# Nanobody mutations against an anti-sigma factor antagonist

The target, an anti-sigma factor antagonist from Eubacteriales: MAVAYTTHNRMLTVALSGDIDHHRVKGLVQDLEREIDEVLPRQLIVDCAGITFMDSSGIAVLLRLWQRMEELAGTIQVTGLPDQPARVLRAAGLQRLIPLT

The starting nanobody: EVQLVESGGGVVQPGGSLRLSCAASGFTVSKYLMHWVRQAPGKGPEWVSSISDRRGDTLYADSVKGRFTISRDNSKNTLYLQMNSLRPEDTALYYCARTGPFGSSDGDYNFVFDYSSQGTLVTVSS

Folding the sequences together gives this model.
């Protein structure tokens, strides 16, 4: 699991790679929240192109980020979803809260 | 202060139904993203379902979609999980949880949730 951050003005892009599962979710969320609190973005882009596997804990992570962006009065979107993670997120109906492009 | 108290667990045969309740105090359920989570023996926590704040959008794990229904009754400040067509693999400790505002790094709960209930055991066996 690797995370890379890119900031441009008030846009924060988070590139995720590797597996997202319940063993890694706590550390991932801690890192993401720390970076978001430092940047205070108006727009959060979660780039999932490097994700190789996602279980249901990935839904919890994205819901947490969605709520934080709501609190910051900002927006969130997910990009670059490979087939397996896309099936997980769409089956849960996450696209109703977070644009999946 | 903030409390979540769940009930409704028990032993049921495969194909049966149960309704779990989660009574909230100290906050208004419809103002928060609310969840049901389960943990089977020897496994990690598994997200089951969520209902969004005022919008009321519902989301379900693929393993329970079409069988479980999350709902809330704002007059009773209570979250529900209706579980139908239960299977042995649904056996788990079920708890409700709230996704809270930020600022707390000291939570004793899962980092995604700021408050959760103690849990009620659901056992599906013949």
């Amino acid at each position: 699991m690797a995370v890379a951050y890119t900031t441009h003005n008030r846009m924060l892009t988070v590139a995720l790679s590797g597996d997202i599962d319940h063993h890694r979710v706590k550390g991932l969320v801690q890192d993401l929240e720390r970076e978001i609190d430092e940047v205070l973005p108006r727009q959060l882009i979660v780039d999932c192109a490097g994700i190789t596997f996602m279980d249901s804990s990935g839904i919890a992570v994205l819901l947490r980020l969605w709520q934080r962006m709501e609190e910051l009065a900002g927006t969130i979107q997910v990009t670059g979803l490979p087939d397996q993670p896309a099936r997980v997120l769409r089956a849960a109906g996450l696209q109703r809260l977070i644009p999946l492009t | 202060e903030v409390q979540l108290v769940e009930s409704g667990g028990g032993v049921v045969q495969p194909g049966g139904s149960l309704r779990l309740s989660c009574a909230a105090s100290g906050f208004t359920v419809s103002k928060y993203l609310m969840h049901w989570v389960r943990q089977a023996p020897g496994k990690g926590p598994e997200w089951v379902s969520s209902i969004s704040d005022r919008r009321g959008d519902t989301l379900y794990a693929d393993s329970v979609k079409g069988r479980f229904t999350i709902s809330r009754d704002n007059s009773k400040n209570t979250l529900y999980l209706q579980m139908n067509s239960l299977r042995p693999e649904d056996t788990a400790l079920y708890y409700c949880a709230r996704t809270g505002p930020f600022g707390s790094s000291d939570g004793d709960y899962n980092f995604v949730f700021d408050y959760s209930s103690q849990g009620t055991l659901v056992t599906v066996s013949s």

The site is mostly helical. Target Val25, Val29, Ile59, Ala60, Leu63, Trp66, Leu94 and Leu97 offer nonpolar surface, while Glu33, Asp37, Arg64, Arg68 and Glu70 supply charge. The nanobody meets it with framework residues and its three binding loops, CDR1 to CDR3. Numbering is sequential along each chain.

Every structure here, and every gain, loss or tie, is computed rather than measured. Each round mutates the parent, meaning the best nanobody so far, and is judged against it.

## Round 1: Leu59Arg/Pro101Ile

What follows from adding a charge beside CDR2 and replacing a CDR3 proline?

Result: The variant ranks worse and cannot be placed reliably. Parent Leu59 rests against target Ala92, Gly93, Leu94 and Leu97, while Pro101 hardly reaches the target. Arginine plausibly suits that nonpolar patch poorly, though losing proline's rigidity may also matter.

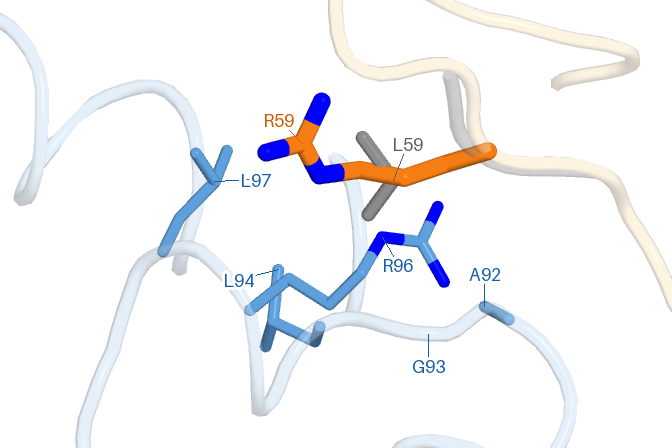
Leu59Arg overlaid on the parent's pose, with the old side chain gray, the new one orange, and target Ala92, Gly93, Leu94, Arg96 and Leu97 blue. Only one of the repeated predictions is pictured each time, with dashes for its possible hydrogen bonds; the text counts only contacts that most of the models share.

## Round 2: Pro101Asp/Val112Asp

How does CDR3 respond to two aspartates?

Result: The pair is predicted to be damaging, and no dependable pose emerges. Parent Val112 packs against target Ala60 and Arg64. Burying a carboxylate there could be costly even beside an arginine, but neither mutation is tested alone.

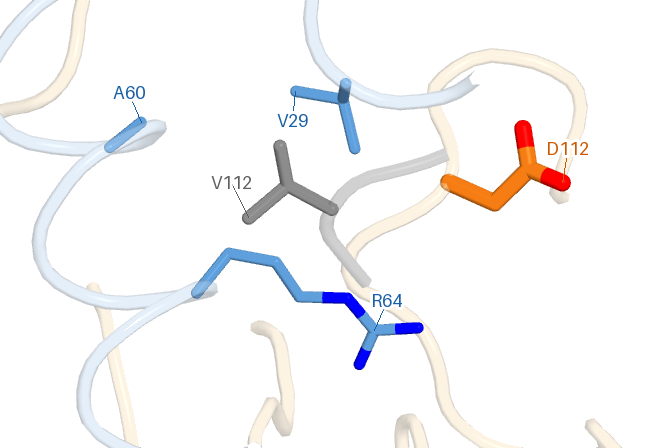
Val112Asp overlaid on the parent's pose, with target Val29, Ala60 and Arg64.

## Round 3: Phe102Pro

What happens when proline replaces an aromatic residue in CDR3?

Result: This is a poorer predicted binder, with an uncertain placement. Parent Phe102 lies against target Glu33, Arg64 and Arg68. Proline has less reach and restricts the backbone, either of which could unsettle the loop.

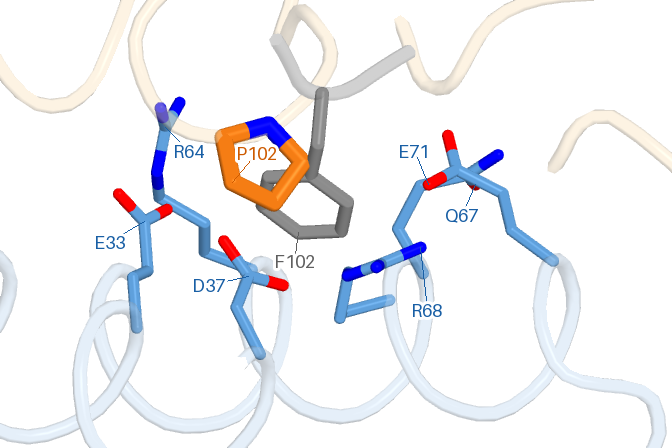
Phe102Pro with target Glu33, Arg64 and Arg68.

## Round 4: Arg55Glu/Val112Leu

How does a CDR2 charge reversal combine with a longer aliphatic side chain in CDR3?

Result: The pair is predicted to be tolerated, ranking level with the parent, which stays. Binder position 55 loses its salt bridge to target Glu70, but neighboring Arg54 forms one, perhaps compensating. Leu112 still touches target Arg64 and trades Ala60 for Val29.

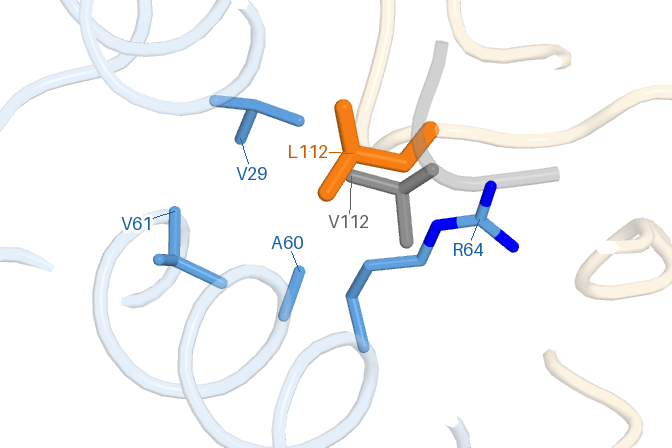
Val112Leu with target Val29, Ala60, Val61 and Arg64.

## Round 5: Asp53Thr/Gly100Arg

What if CDR2 loses an acid while a CDR3 glycine becomes arginine?

Result: The variant comes out behind in the prediction, without a trustworthy pose. Removing Asp53 should ease repulsion from target Glu70. However, the backbone of parent Gly100 hydrogen-bonds to target Arg64, and a bulky positive side chain there may cost more than that relief is worth.

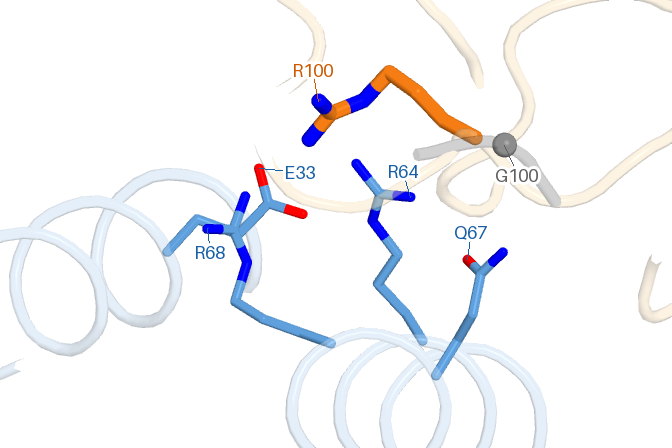
Gly100Arg overlaid on the parent's pose, with target Glu33, Arg64, Gln67 and Arg68.

## Round 6: Phe102His/Gly107Tyr

What do two polar rings do in CDR3?

Result: The design ranks better and becomes the parent. Where Phe102 only packed, His102 hydrogen-bonds to target Asp37 and Arg68, and through its backbone to Glu71. Tyr107 packs against and hydrogen-bonds to target Arg64, whereas glycine had no lasting contact. Both rings seem suited to this charged surface, so the credit cannot be divided.

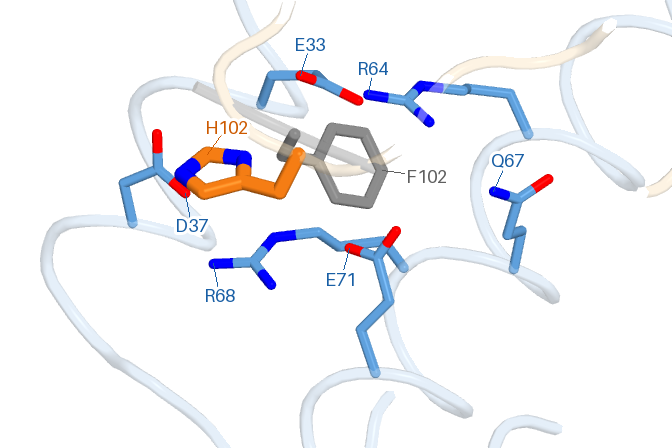
Phe102His with target Asp37, Arg64, Arg68 and Glu71.

## Round 7: Thr58Glu/His102Tyr

How does an acid in CDR2 fare alongside a larger ring at 102?

Result: The combination is predicted to be damaging and yields no convincing pose. Tyrosine may be too long to reproduce the bonds from His102 to target Asp37 and Arg68. Parent Thr58 bonds to target Arg96 through its backbone, which glutamate could also do.

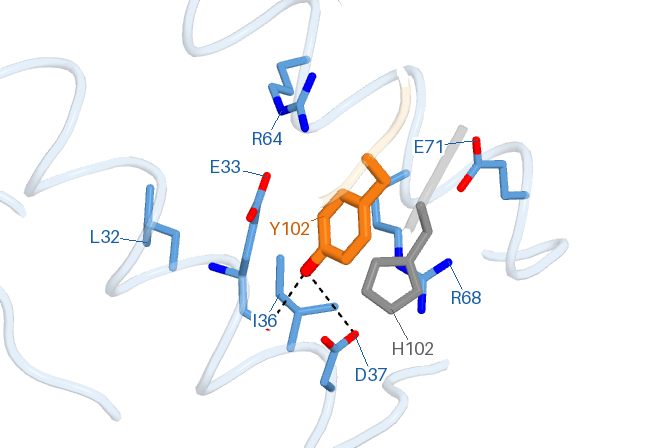
His102Tyr with target Glu33, Asp37, Arg64 and Arg68.

## Round 8: Ser50Tyr/Tyr107Arg

What comes of adding a tyrosine at the start of CDR2 and exchanging another for arginine?

Result: This variant ranks worse. Tyr50 packs against target Leu63, which serine only grazed, and Leu97, but binder Leu33 loses its own contact with Leu63. Arg107 gives up tyrosine's interactions with target Arg64. Crowding and charge repulsion are both possible causes.

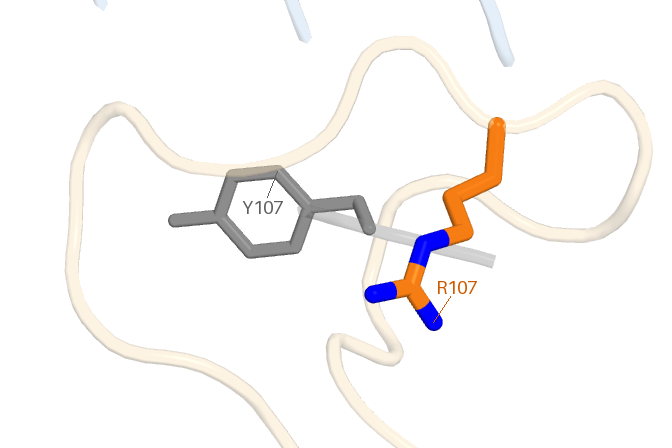
Tyr107Arg with the parent overlaid on the new pose and no target residue near enough to draw.

## Round 9: Leu33Met/Tyr109Ser

What is the effect of methionine in CDR1 together with a smaller residue in CDR3?

Result: The design is a far better predicted binder, and both mutations carry forward. Met33 keeps leucine's contact with target Leu63, reaches Trp66 and makes a backbone hydrogen bond to Gln67. Binder His35 and Trp47 also settle onto target Leu63. Ser109 brushes target Lys26, while tyrosine had no stable partner. Flexible methionine may fit the nonpolar patch better, though serine could help CDR3 settle.

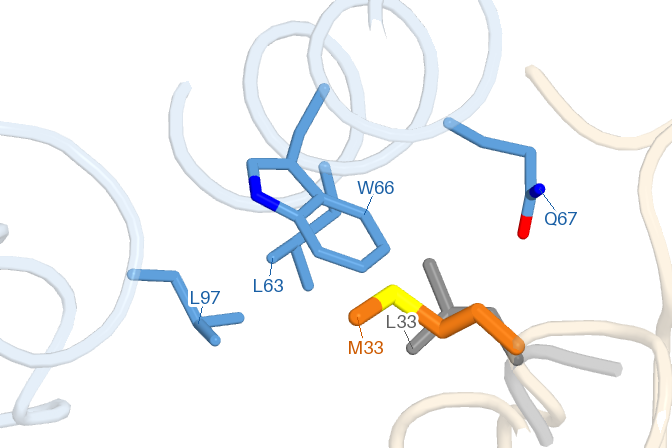
Leu33Met with target Leu63, Trp66, Gln67 and Leu97.

## Round 10: His102Phe

What if position 102 alone returns to phenylalanine?

Result: The reversion comes out far behind in the prediction. Phe102 packs widely, against target Glu33, Ile36, Asp37, Arg64, Leu65 and Arg68, but lacks histidine's hydrogen bond to Asp37. Meanwhile, binder His35 and Trp47 leave target Leu63. The larger, nonpolar ring may gain local contact at the expense of the overall fit.

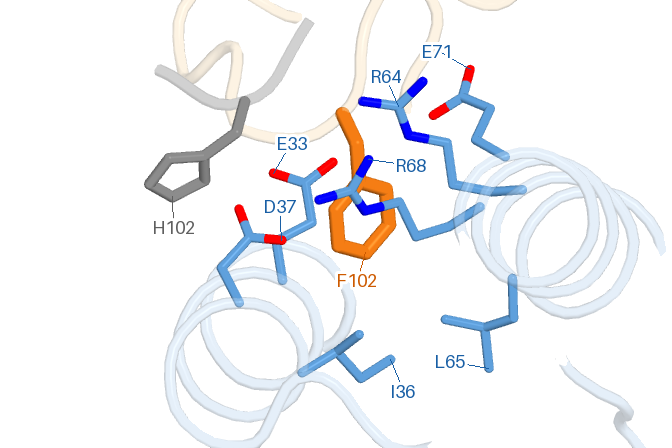
His102Phe with target Glu33, Ile36, Asp37, Arg64, Leu65 and Arg68.

## Round 11: Asp57Ile

How does a hydrophobic residue compare with an acid at this CDR2 position?

Result: The mutation is predicted to be advantageous and joins the parent. Asp57 lay against target Leu97, whereas Ile57 leans on target Arg96. Binder Arg55 gains packing with target Trp66 and a salt bridge to Glu70. Isoleucine probably sheds water more easily than aspartate along this partly nonpolar edge.

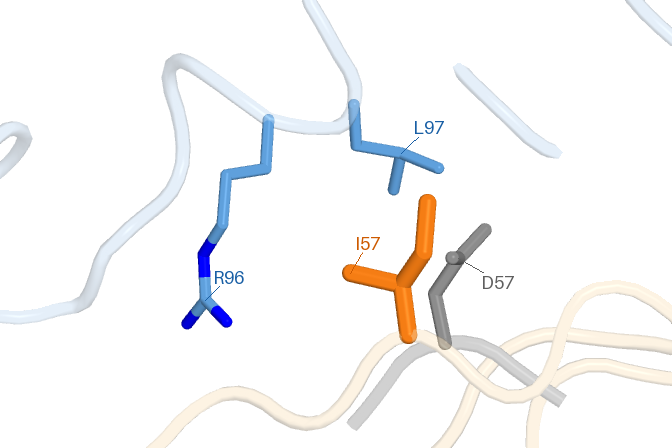
Asp57Ile with target Arg96 and Leu97.

## Round 12: Phe113Met/Asp114Tyr

What happens when the end of CDR3 shifts its ring along and loses a charge?

Result: The variant ranks far worse. Phe113 packed against target Ala60, which methionine scarcely reaches. Tyr114 hydrogen-bonds to target Glu33 and Arg64, but aspartate's salt bridge to Arg64 is gone. The new bonds apparently cannot repay these losses.

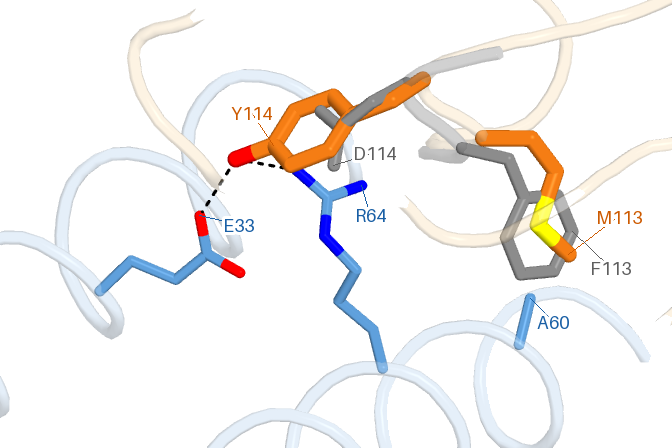
Phe113Met/Asp114Tyr with target Glu33, Ala60 and Arg64.

## Round 13: His35Met/Thr99Glu

How do methionine just after CDR1 and glutamate early in CDR3 perform?

Result: They give a far poorer predicted binder with no reliable placement. In the parent, His35 touches target Leu63, and Thr99 sits against target Arg64 and Gln67. These central positions may lack room for longer side chains, especially a charged one.

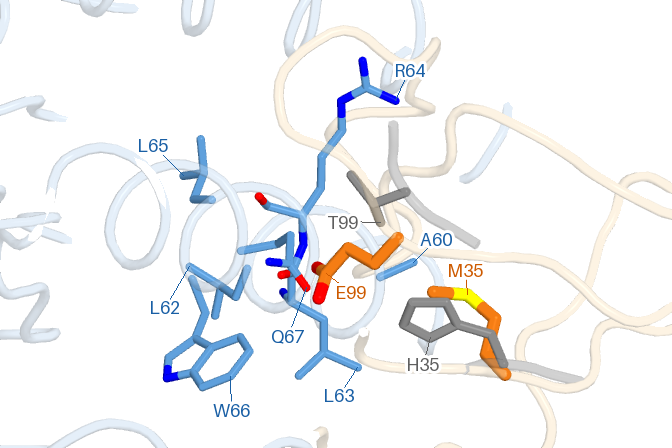
His35Met/Thr99Glu overlaid on the parent's pose, with target Leu63, Arg64 and Gln67.

## Round 14: Phe111Tyr/Phe113Tyr

What does a hydroxyl on each of two CDR3 rings change?

Result: The pair is predicted to be severely damaging. Binder residue 111 moves from target Val25, Ser57 and Ala60 to Lys26, Val29 and Gln30. Tyr113 only skims target Ala60, and binder Asp114 loses its salt bridge. One or both hydroxyls may be hard to bury where the phenylalanines sat.

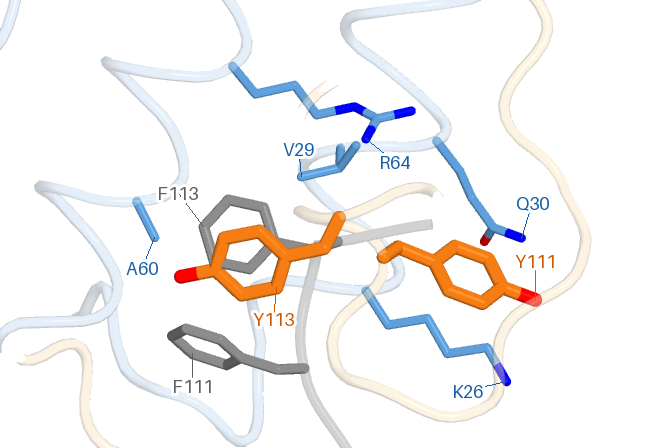
Phe111Tyr/Phe113Tyr with the parent overlaid on the new pose, showing target Lys26, Val29, Gln30, Ala60 and Arg64.

## Round 15: Ser52Phe/Val112Ile

How does extra hydrophobic bulk in CDR2 and CDR3 fare?

Result: It comes out behind in the prediction. Unlike serine, Phe52 reaches target Trp66, and Ile112 adds target Lys26 and Val61 to valine's contacts. However, binder Trp47 and Ile57 lose their packing with target Ser56 and Arg96, respectively, suggesting that the bulk shifts the interface.

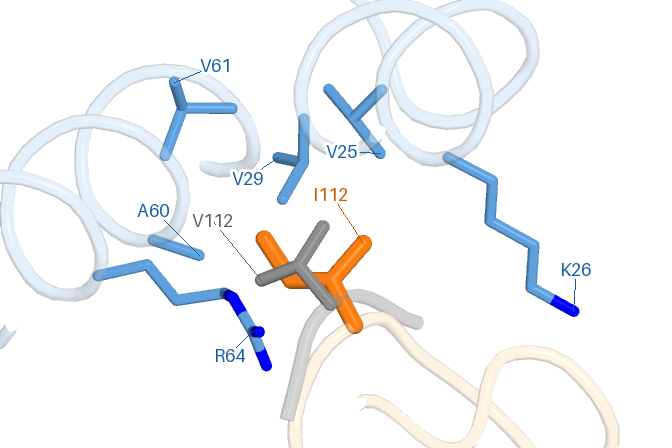
Val112Ile with target Val25, Lys26, Val29, Ala60, Val61 and Arg64.

## Round 16: Asn110Gln

What does lengthening a CDR3 amide do?

Result: The mutation is predicted to be neutral and is not kept. Asn110 only grazes target Lys26, and glutamine finds no consistent partner, so little seems to be at stake.

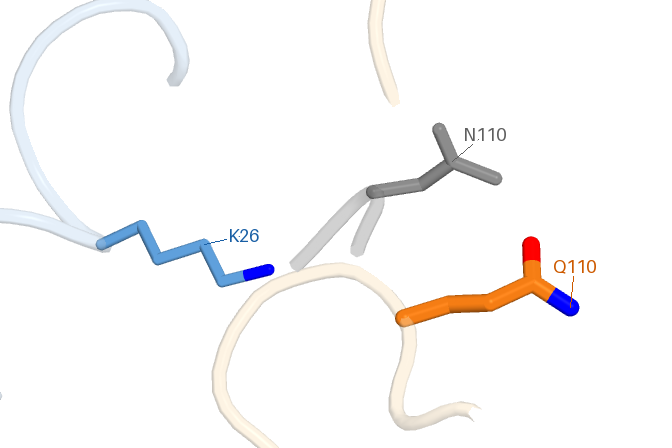
Asn110Gln with target Lys26.

## Round 17: Thr58Glu/His102Leu

What happens when glutamate at 58 is paired with leucine at 102?

Result: This design comes out ahead in the prediction and becomes the parent. Glu58 preserves the backbone hydrogen bond to target Arg96. His102 by now only packed against target Arg68, while leucine covers Asp37 too, and binder Gly100 gains a backbone bond to target Arg68. The contrast with round 7 suggests that leucine fits better than tyrosine, although the parents differ.

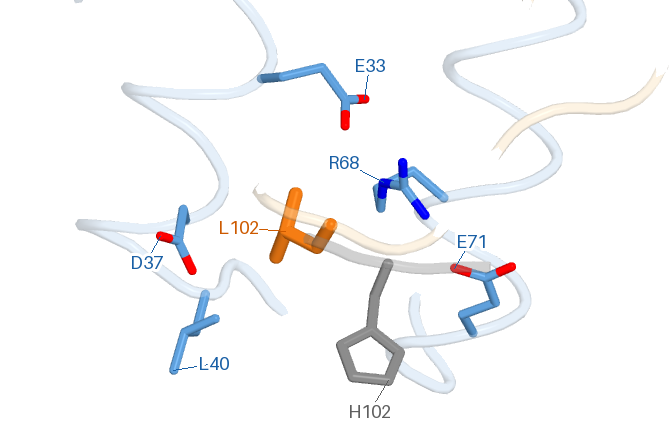
His102Leu with target Glu33, Asp37, Leu40, Arg68 and Glu71.

## Round 18: Tyr32Gln/Tyr107Ser

What if tyrosines in CDR1 and CDR3 become smaller polar residues?

Result: The variant ranks about the same, so the parent stays. Either residue at binder position 32 merely brushes target Gln67 and Glu71. Ser107 loses tyrosine's backbone bond to target Lys26 and skims Gln30. Neither ring appears essential in this parent.

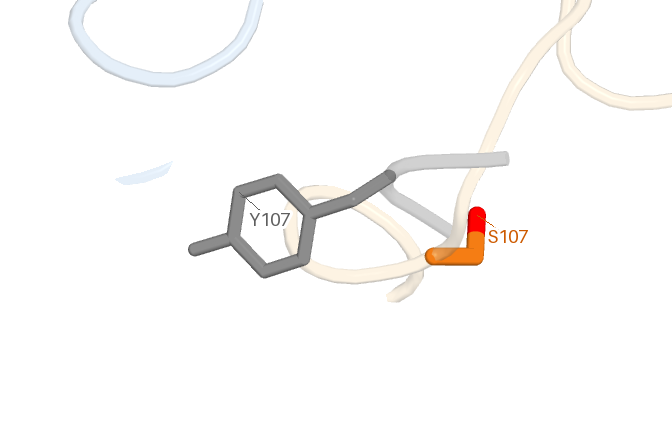
Tyr107Ser with the parent overlaid on the new pose and no target residue within drawing distance.

## What this target wants from a binder

The best design comes from round 17 and ranks far better than the start. It carries Leu33Met/Asp57Ile/Thr58Glu/Phe102Leu/Gly107Tyr/Tyr109Ser, and its interface is modelled with confidence.

Its sequence: EVQLVESGGGVVQPGGSLRLSCAASGFTVSKYMMHWVRQAPGKGPEWVSSISDRRGIELYADSVKGRFTISRDNSKNTLYLQMNSLRPEDTALYYCARTGPLGSSDYDSNFVFDYSSQGTLVTVSS

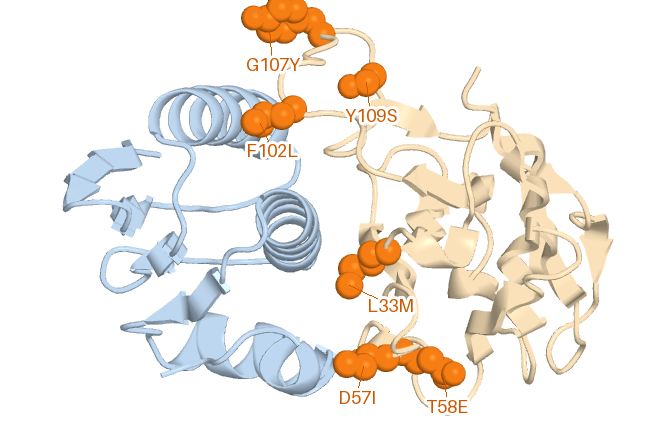
The final complex, with the target pale blue, the binder pale orange and side chains that differ from the start as orange spheres.

The predictions favor close, largely nonpolar packing around target Leu63, Trp66 and Leu97, supplied by binder Met33, His35, Trp47, Ile57 and Leu59. A second patch, target Val25, Val29 and Ala60, is best served by phenylalanines at binder positions 111 and 113 and a modest aliphatic residue at 112.

Along target Arg64 and Arg68, they favor keeping small residues at binder positions 99 and 100 and an acid at 114. Position 102 does best with a medium-sized side chain, histidine or leucine. Position 58 contributes through its backbone, while 32, 107 and 110 accept the neutral polar replacements tried.

They disfavor proline, phenylalanine and tyrosine at binder position 102. On the less direct evidence of paired mutations, they also disfavor new charges at 59, 99, 100 and 112, hydroxyls on the rings at 111 and 113, and aromatic bulk at 50 and 52. Added local contact often ranks worse when established contacts are lost elsewhere.